Designing a minibinder for ribosomal protein uL5

Our target was bacterial uL5, a protein of the large ribosomal subunit. Its site combined a patch of beta sheet with neighbouring loops, and carried lysines and arginines interspersed with hydrophobic side chains.

The target sequence was: MSRLKKLYTEEIRKTLQDKFQYENVMQIPVLKKIVISMGLAEAAKDKNLFQAHLEELAVISSQKPLVTRARNSIAGFKLREGQGIGAKVTLRGIRMYDFMDRFCNIVSPRIRDFRGFSCKGDGRGCYSFGLDDQQIFPEVDLDRVKRSQGMNITWVTTAQTDAECLTLLECMGLRFKKAQ

The starting binder, 65 residues long, was: MEMEYKLSEEVSVLFKWNGKTLYGYVYYNGKEYFEIEYSPWDKILTEEVIDIALDHVVDELRKLQ

Predicted structure:
């Protein structure tokens, strides 16, 4: 069992219950999945670079990434995220908890000029954060990095409010800025 | 090998497997919206591989609502 899953089961659920006074144990928020995505439209011009970034995402997440390509816009739709080529990994279960543990304890302290995560959720029980550089991940071999590559990390939870979502994520190890 | 999934009246996905990579062609009202590629490490087409691809399609469609 992942360290962080054990911590959630034994301590974090109680903390959430105490703070929010849920009537039903099914209401207690839980982390459902972590989605990591890269926009690779520029990298796709160089096949070796493109494959290198896919490998980087694979080692960061311990999971093979899925490649996406936008083809057509649809009336009334905006295809901004899919303007070309991207890669995505969806982490669940033990891989999700292990990634969260590494991210909170090893990766986030390495973020340049880091002052805490923004307290702005999206109102749907999800939280997103953009990274500019994959090199902050210890799994990435710095001697083999050809180019800096950013990514978006989205935490999907069962929380119904931003307050619950952010409290869950903070208990799991994300350090948020104080809203003052 | 080809497999087709009809997710709704508006959305269908055509998967093609070439022995190592799953290609997915996502259609909205008969017009191709986007494509996916997924290459599992073991190069075996399993239900998990299909589920990973379909989960992505559902996530992308959810962004349109």
């Amino acid at each position: 069992m992942s360290r962080l899953k054990k911590l959630y089961t034994e301590e974090i659920r109680k903390t959430l219950q105490d703070k929010f006074q849920y009537e039903n144990v099914m209401q207690i928020p839980v982390l459902k999945k972590i989605v990591i995505s890269m926009g690779l439209a520029e990298a796709a011009k160089d096949k070796n670079l493109f494959q290198a970034h896919l490998e980087e995402l694979a080692v960061i997440s311990s999971q093979k990434p899925l490649v996406t390509r936008a083809r057509n816009s649809i009336a009334g739709f905006k295809l901004r995220e899919g303007q070309g080529i991207g890669a995505k990994v969806t982490l669940r279960g033990i891989r999700m908890y292990d990634f969260m543990d590494r991210f909170c304890n090893i990766v986030s302290p390495r973020i340049r000029d880091f002052r805490g995560f923004s307290c702005k959720g999206d109102g749907r029980g999800c939280y997103s954060f953009g990274l500019d550089d994959q090199q902050i991940f210890p799994e990435v071999d710095l001697d083999r990095v050809k180019r800096s590559q950013g990514m978006n990390i989205t935490w999907v939870t069962t929380a119904q409010t931003d307050a619950e979502c952010l409290t869950l994520l903070e208990c799991m190890g994300l350090r948020f800025k104080k809203a003052q | 090998m080809e497999m087709e999934y009809k997710l709704s009246e508006e959305v269908s996905v055509l998967f093609k497997w070439n022995g190592k990579t799953l290609y997915g062609y996502v259609y909205y009202n008969g017009k191709e919206y986007f494509e996916i590629e997924y290459s599992p490490w073991d190069k075996i087409l399993t239900e998990e591989v299909i589920d990973i691809a379909l989960d992505h399609v559902v996530d992308e469609l959810r962004k349109l609502q």

Every structure was computed, and every effect rested on a calculated assessment of the modelled interface, with nothing measured. At the outset, the binder's fourth strand paired with the target's backbone from Val67 to Asn72, while its helix lay near the target's Lys33, Leu66, Lys88 and Arg92. Each variant was made from, and compared with, the best design up to that point, which we'll call the parent sequence.

We began with glutamate 35 to glutamine, isoleucine 52 to tryptophan and aspartate 59 to glutamine. In this variant, the predicted bond with the target was far weaker than in the parent sequence. In the parent, the binder's Glu35 formed a salt bridge with the target's Arg71, and its Asp59 with Lys33 and Lys88, while its Ile52 only grazed Leu66. Neutral amides cannot form salt bridges, and tryptophan needs room, but the variant could not be placed reliably, so the cause stayed open.

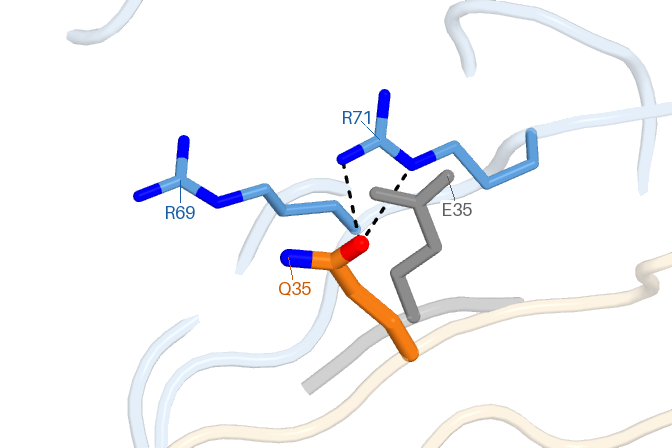
Glutamate 35 to glutamine is shown near Arg69 and Arg71, with the old side chain gray, the new one orange and the target's residues blue. Each close-up shows one of several predicted models, with close polar atoms joined by dashes; the text goes by what most predictions agree on, which may be fewer bonds.

When glutamate 32 to leucine, tyrosine 33 to isoleucine and histidine 56 to valine were introduced, the modelled complex was tighter. On the binder's strand, Leu32 kept its predecessor's contacts with the target's Arg71 and Asn72. Ile33 preserved the backbone pairing and still rested on the target's Ile74, but exchanged Leu79 for Phe77. On the binder's helix, Val56 stayed against the target's Leu66 and Lys88, giving up Thr68 and a hydrogen bond to Lys88. The binder's Lys31 also gained contacts with Ser73 and Ile74 of the target. Compact hydrophobic side chains may have fitted better, though no single substitution could take the credit. This became the parent sequence.

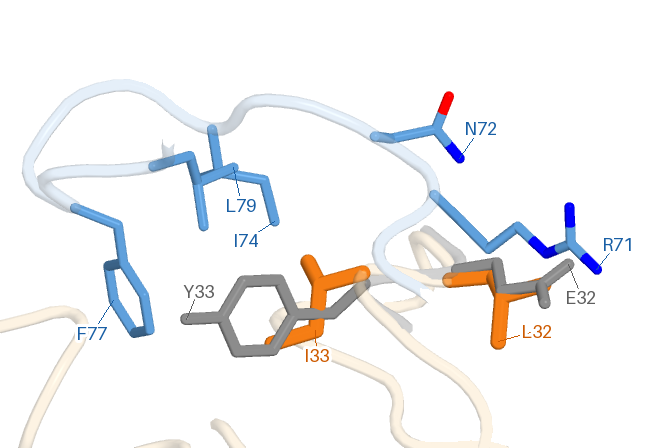
Tyrosine 33 to isoleucine and glutamate 32 to leucine appear with the target's Arg71, Asn72, Ile74, Phe77 and Leu79.

Alanine 53 to glutamate, applied to this binder, yielded a far looser predicted binder, with no dependable docking position. The alanine sat on the helix, just brushing the target's Leu66. A longer, charged side chain was probably hard to accommodate beside that leucine.

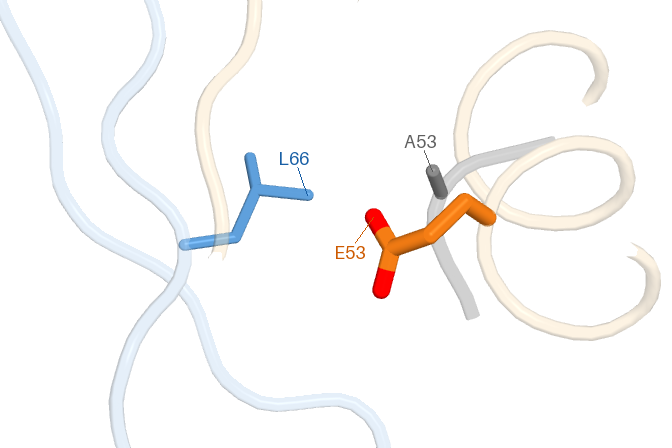
Alanine 53 to glutamate is shown beside the target's Leu66.

In the aspartate 59 to tyrosine variant, the computed bond was much weaker than in the parent. The ring settled against the target's Val35, but the salt bridge to Lys33 disappeared, and the binder's Val56 lost touch with the target's Lys88. The new packing apparently could not make up for these losses.

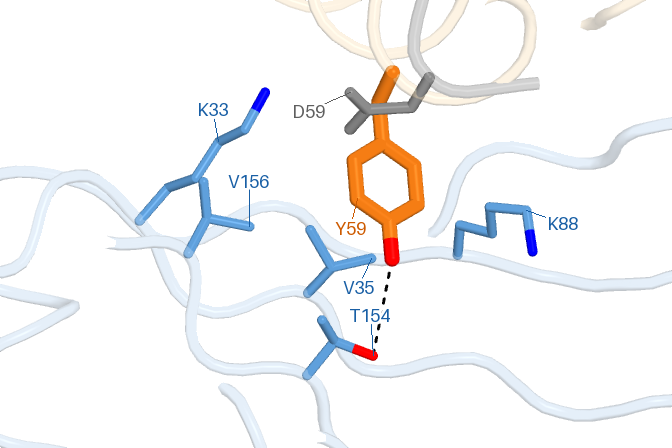
Aspartate 59 to tyrosine is shown among the target's Lys33, Val35, Lys88, Thr154 and Val156.

When glutamate 60 to glutamine was introduced on the helix, the predicted complex was weaker. A salt bridge with the target's Lys88 became a hydrogen bond, and the binder's Leu61 picked up contact with the target's Phe77. These two side chains are nearly the same shape, so the charge itself seemed to matter.

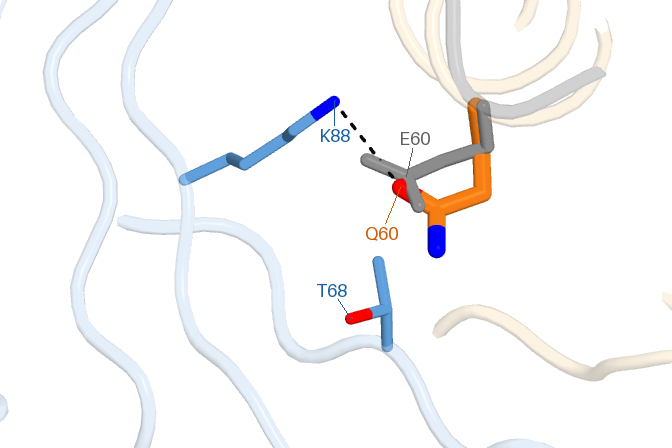
Glutamate 60 to glutamine appears with the target's Thr68 and Lys88.

Tryptophan 41 to glutamate, isoleucine 52 to valine and valine 56 to tryptophan together yielded a much looser binder in the prediction. No trustworthy arrangement emerged. The binder's Trp41, in a loop, had covered the target's Ser62, Gln63 and Lys64, while its Ile52 had made only glancing contact. Losing that broad ring could have been costly, as could forcing another into position 56, against the target's Leu66 and Lys88.

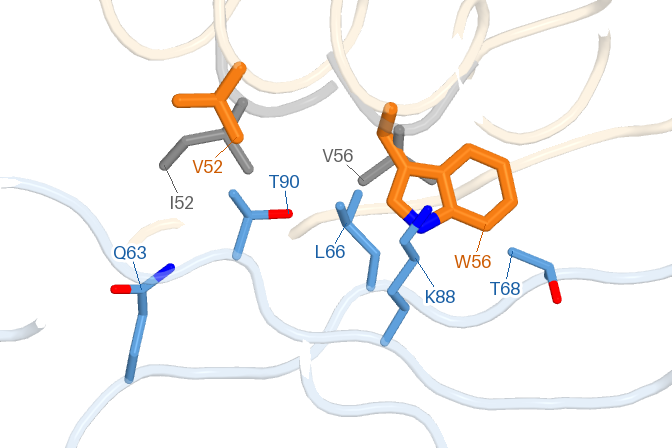
Valine 56 to tryptophan and isoleucine 52 to valine are shown near the target's Gln63, Leu66, Thr68, Lys88 and Thr90.

In the aspartate 59 to glutamate variant, the expected bond was weaker than in the parent. Here the charge was retained, but the longer side chain paired with the target's Lys88 instead of Lys33. Since the binder's Glu60 already served Lys88, this suggested that reach mattered as well as charge.

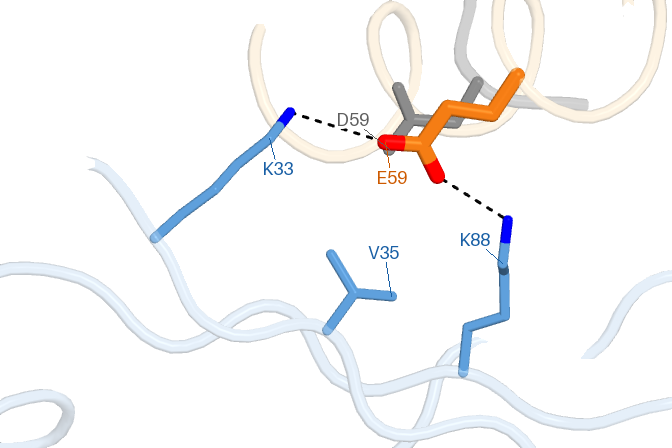
Aspartate 59 to glutamate appears with the target's Lys33, Val35 and Lys88.

When lysine 31 to threonine, isoleucine 36 to phenylalanine and aspartate 55 to glutamine were introduced, the modelled complex was far weaker and its geometry uncertain. The binder's Lys31 had engaged the target loop from Asn72 to Ile74, its Ile36 had rested on Leu66, and its Asp55 had bridged to Lys33 and Arg92. Shortening the first, enlarging the second or neutralizing the third could each have contributed.

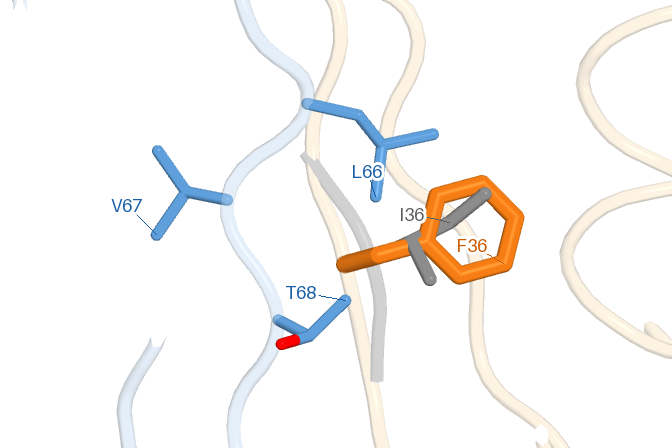
Isoleucine 36 to phenylalanine is shown beside the target's Leu66, Val67 and Thr68.

Leucine 32 to methionine yielded a binder predicted to be about equivalent to the parent, which we kept. Methionine also lay against the target's Arg71 and retained the hydrogen bond to Asn72, which used the binder's backbone and so needed no particular side chain. The binder's Lys31 lost its hydrogen bond to the target's Ser73, at little apparent cost.

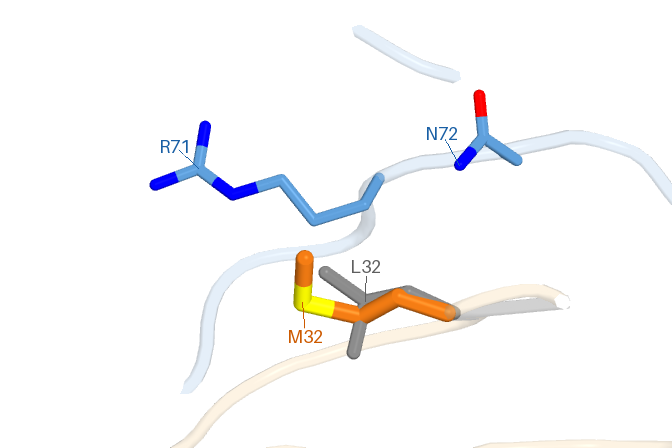
Leucine 32 to methionine appears with the target's Arg71 and Asn72.

In the aspartate 55 to valine variant, the predicted bond was weaker than in the parent. This helix position gave up salt bridges with the target's Lys33 and Arg92 for only faint contact with Thr90 and Arg92. A hydrophobic side chain presumably had little to offer those positive charges.

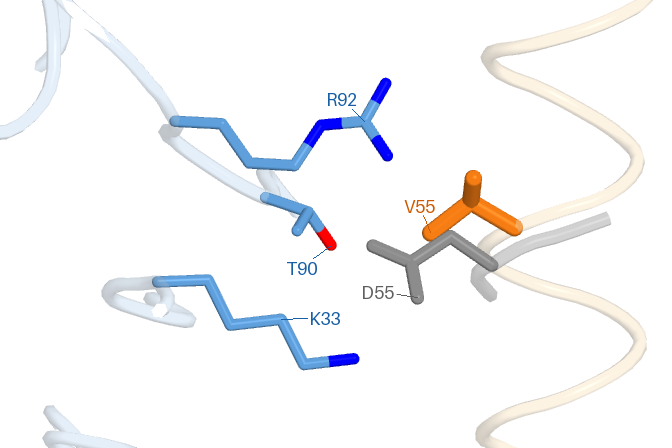
Aspartate 55 to valine is shown near the target's Lys33, Thr90 and Arg92.

When isoleucine 33 to glutamate, aspartate 59 to serine and arginine 62 to tryptophan were introduced, the computed complex was much weaker, without a convincing binding mode. The binder's Arg62 had held no lasting contact, so the likelier problems were a charge where the binder had met the target's hydrophobic Ile74 and Phe77, and the loss of an acid for the target's Lys33.

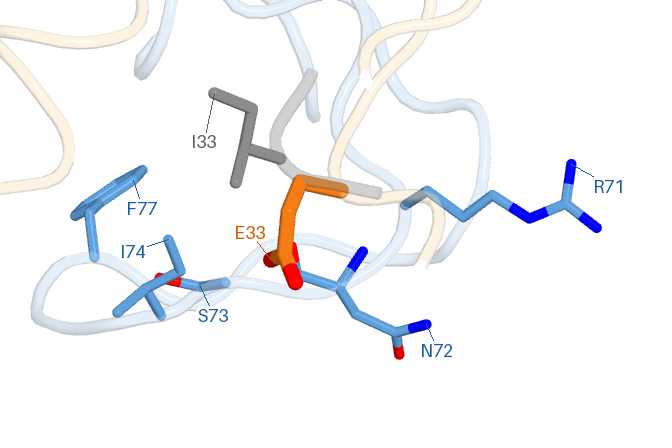
Isoleucine 33 to glutamate appears with the target's Arg71, Asn72, Ser73, Ile74 and Phe77.

Lysine 31 to glutamine, leucine 32 to asparagine and tryptophan 41 to leucine yielded a far looser predicted binder, whose placement was unresolved. The first two residues had lain along the target from Arg71 to Ser73 and Ile74, and the tryptophan against Ser62 to Lys64. Packing may therefore have suffered at both ends of the paired strand.

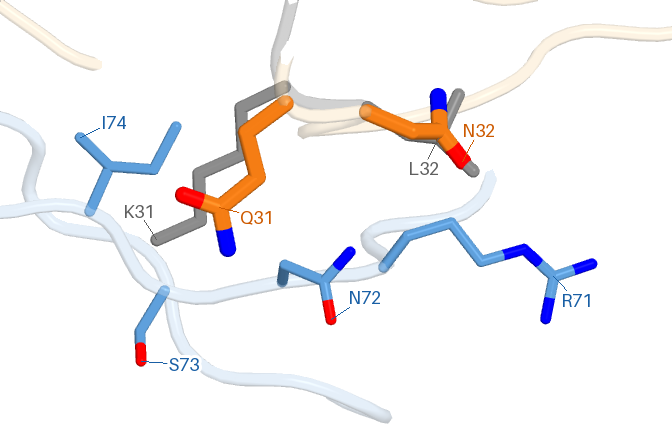
Lysine 31 to glutamine and leucine 32 to asparagine are shown with the target's Arg71, Asn72, Ser73 and Ile74.

In the variant with tyrosine 28 to phenylalanine, leucine 32 to tyrosine and phenylalanine 34 to methionine, the modelled bond was weaker than in the parent. Yet the binder's Phe28, on the third strand, still met the target's Ile74 and Phe77, its Tyr32 still met Arg71 and Asn72, and position 34 remained peripheral. Its Glu35 even gained a salt bridge to the target's Arg69. The contacts did not explain this result.

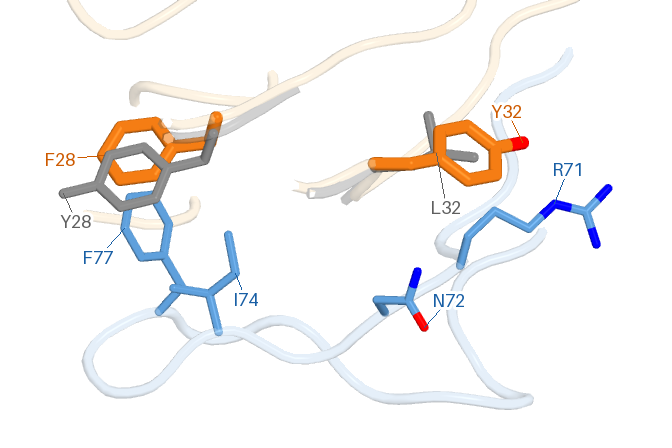
Leucine 32 to tyrosine and tyrosine 28 to phenylalanine appear with the target's Arg71, Asn72, Ile74 and Phe77.

When aspartate 55 to leucine was introduced, the predicted complex was far weaker, and the binder had no assured position. Like valine, leucine removed the partner for the target's Lys33 and Arg92. Its greater bulk might explain the heavier penalty.

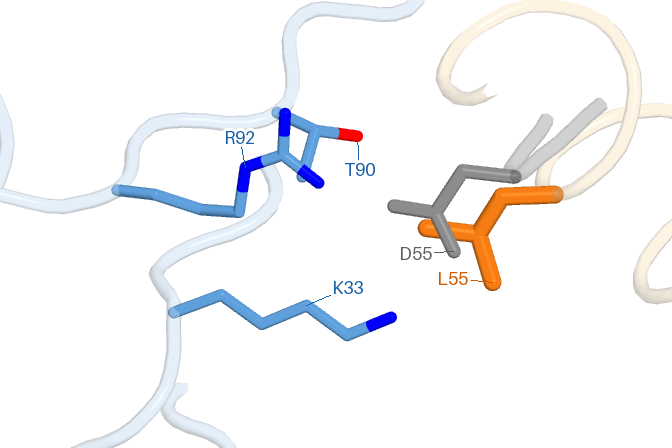
Aspartate 55 to leucine is shown near the target's Lys33, Thr90 and Arg92.

Glutamate 35 to aspartate, isoleucine 36 to valine and lysine 63 to glutamate yielded a much tighter binder in the prediction. The binder's Asp35 kept the backbone pairing and formed salt bridges with both Arg69 and Arg71 of the target, where glutamate had bridged only to Arg71. Its Val36 still rested on the target's Leu66. At helix position 63, a positive charge near the target's Lys88 gave way to a salt bridge with it. The binder's Asp55 and Asp59 also gained contact with the target's Thr90, although its Lys31 lost the hydrogen bond to Ser73 and its Tyr38 lost contact with Pro65. Better charge matching was a plausible explanation, but the substitutions were not tested separately. All three entered the parent sequence.

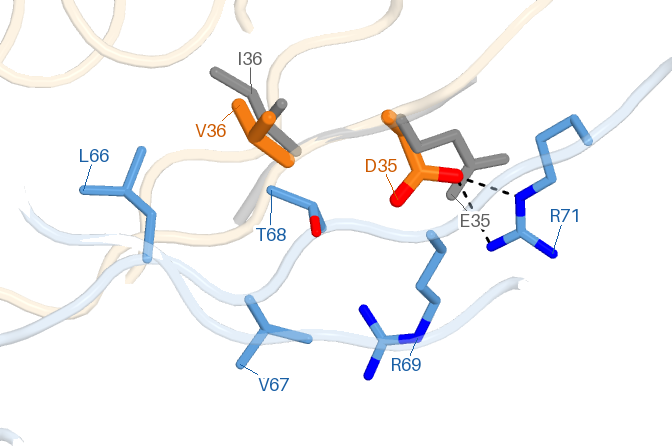
Glutamate 35 to aspartate and isoleucine 36 to valine appear with the target's Leu66, Val67, Thr68, Arg69 and Arg71.

In the valine 49 to threonine variant, the computed bond was stronger than in the parent. Neither side chain at this helix position held a persistent contact with the target, though the binder's Asp59 now touched the target's Val35. Any benefit was probably indirect, and we kept the threonine.

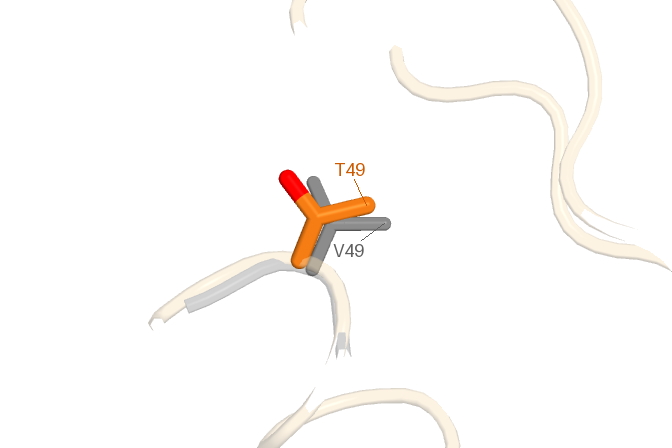
Valine 49 to threonine is shown with no target residue close enough to be drawn.

That variant was the best overall, with a confidently modelled interface and far stronger predicted binding than the starting design. It carried Leu32, Ile33, Asp35, Val36, Thr49, Val56 and Glu63.

Its sequence was: MEMEYKLSEEVSVLFKWNGKTLYGYVYYNGKLIFDVEYSPWDKILTEETIDIALDVVVDELRELQ

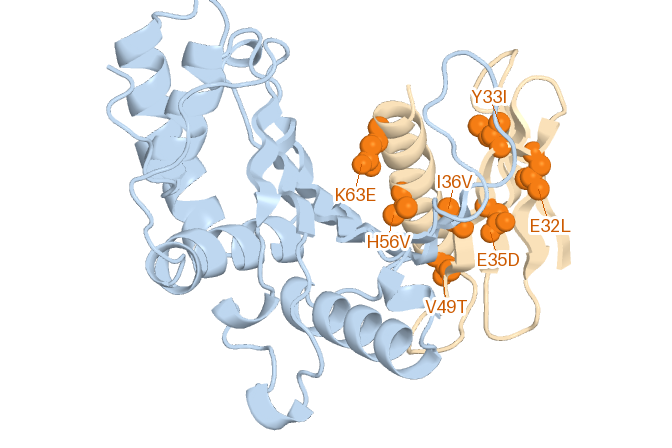
The whole final complex shows the target in pale blue and the binder in pale orange, with side chains that differ from the start as orange spheres.

So what did this target want? The predictions favored a strand, binder residues 32 to 37, paired with the target's backbone, with acids at 35 and 37 facing its Arg69 and Arg71. They favored hydrophobic side chains at binder positions 28 and 33 for the target's Ile74 and Phe77, and compact ones at 36 and 56 for Leu66. Leucine and methionine served about equally at 32, and Trp41 stayed against the target's loop, though these packing preferences came mostly from combined substitutions.

The clearest single-substitution evidence concerned the binder's helix, where the predictions favored Asp55 near the target's Arg92, Asp59 near Lys33 and Glu60 near Lys88, along with Thr49 away from the interface. The binder's Glu63 gave that last lysine another partner. The things to avoid, by these predictions, were neutralizing the acids at 55, 59 and 60, lengthening Asp59, and putting a long, charged side chain in place of Ala53.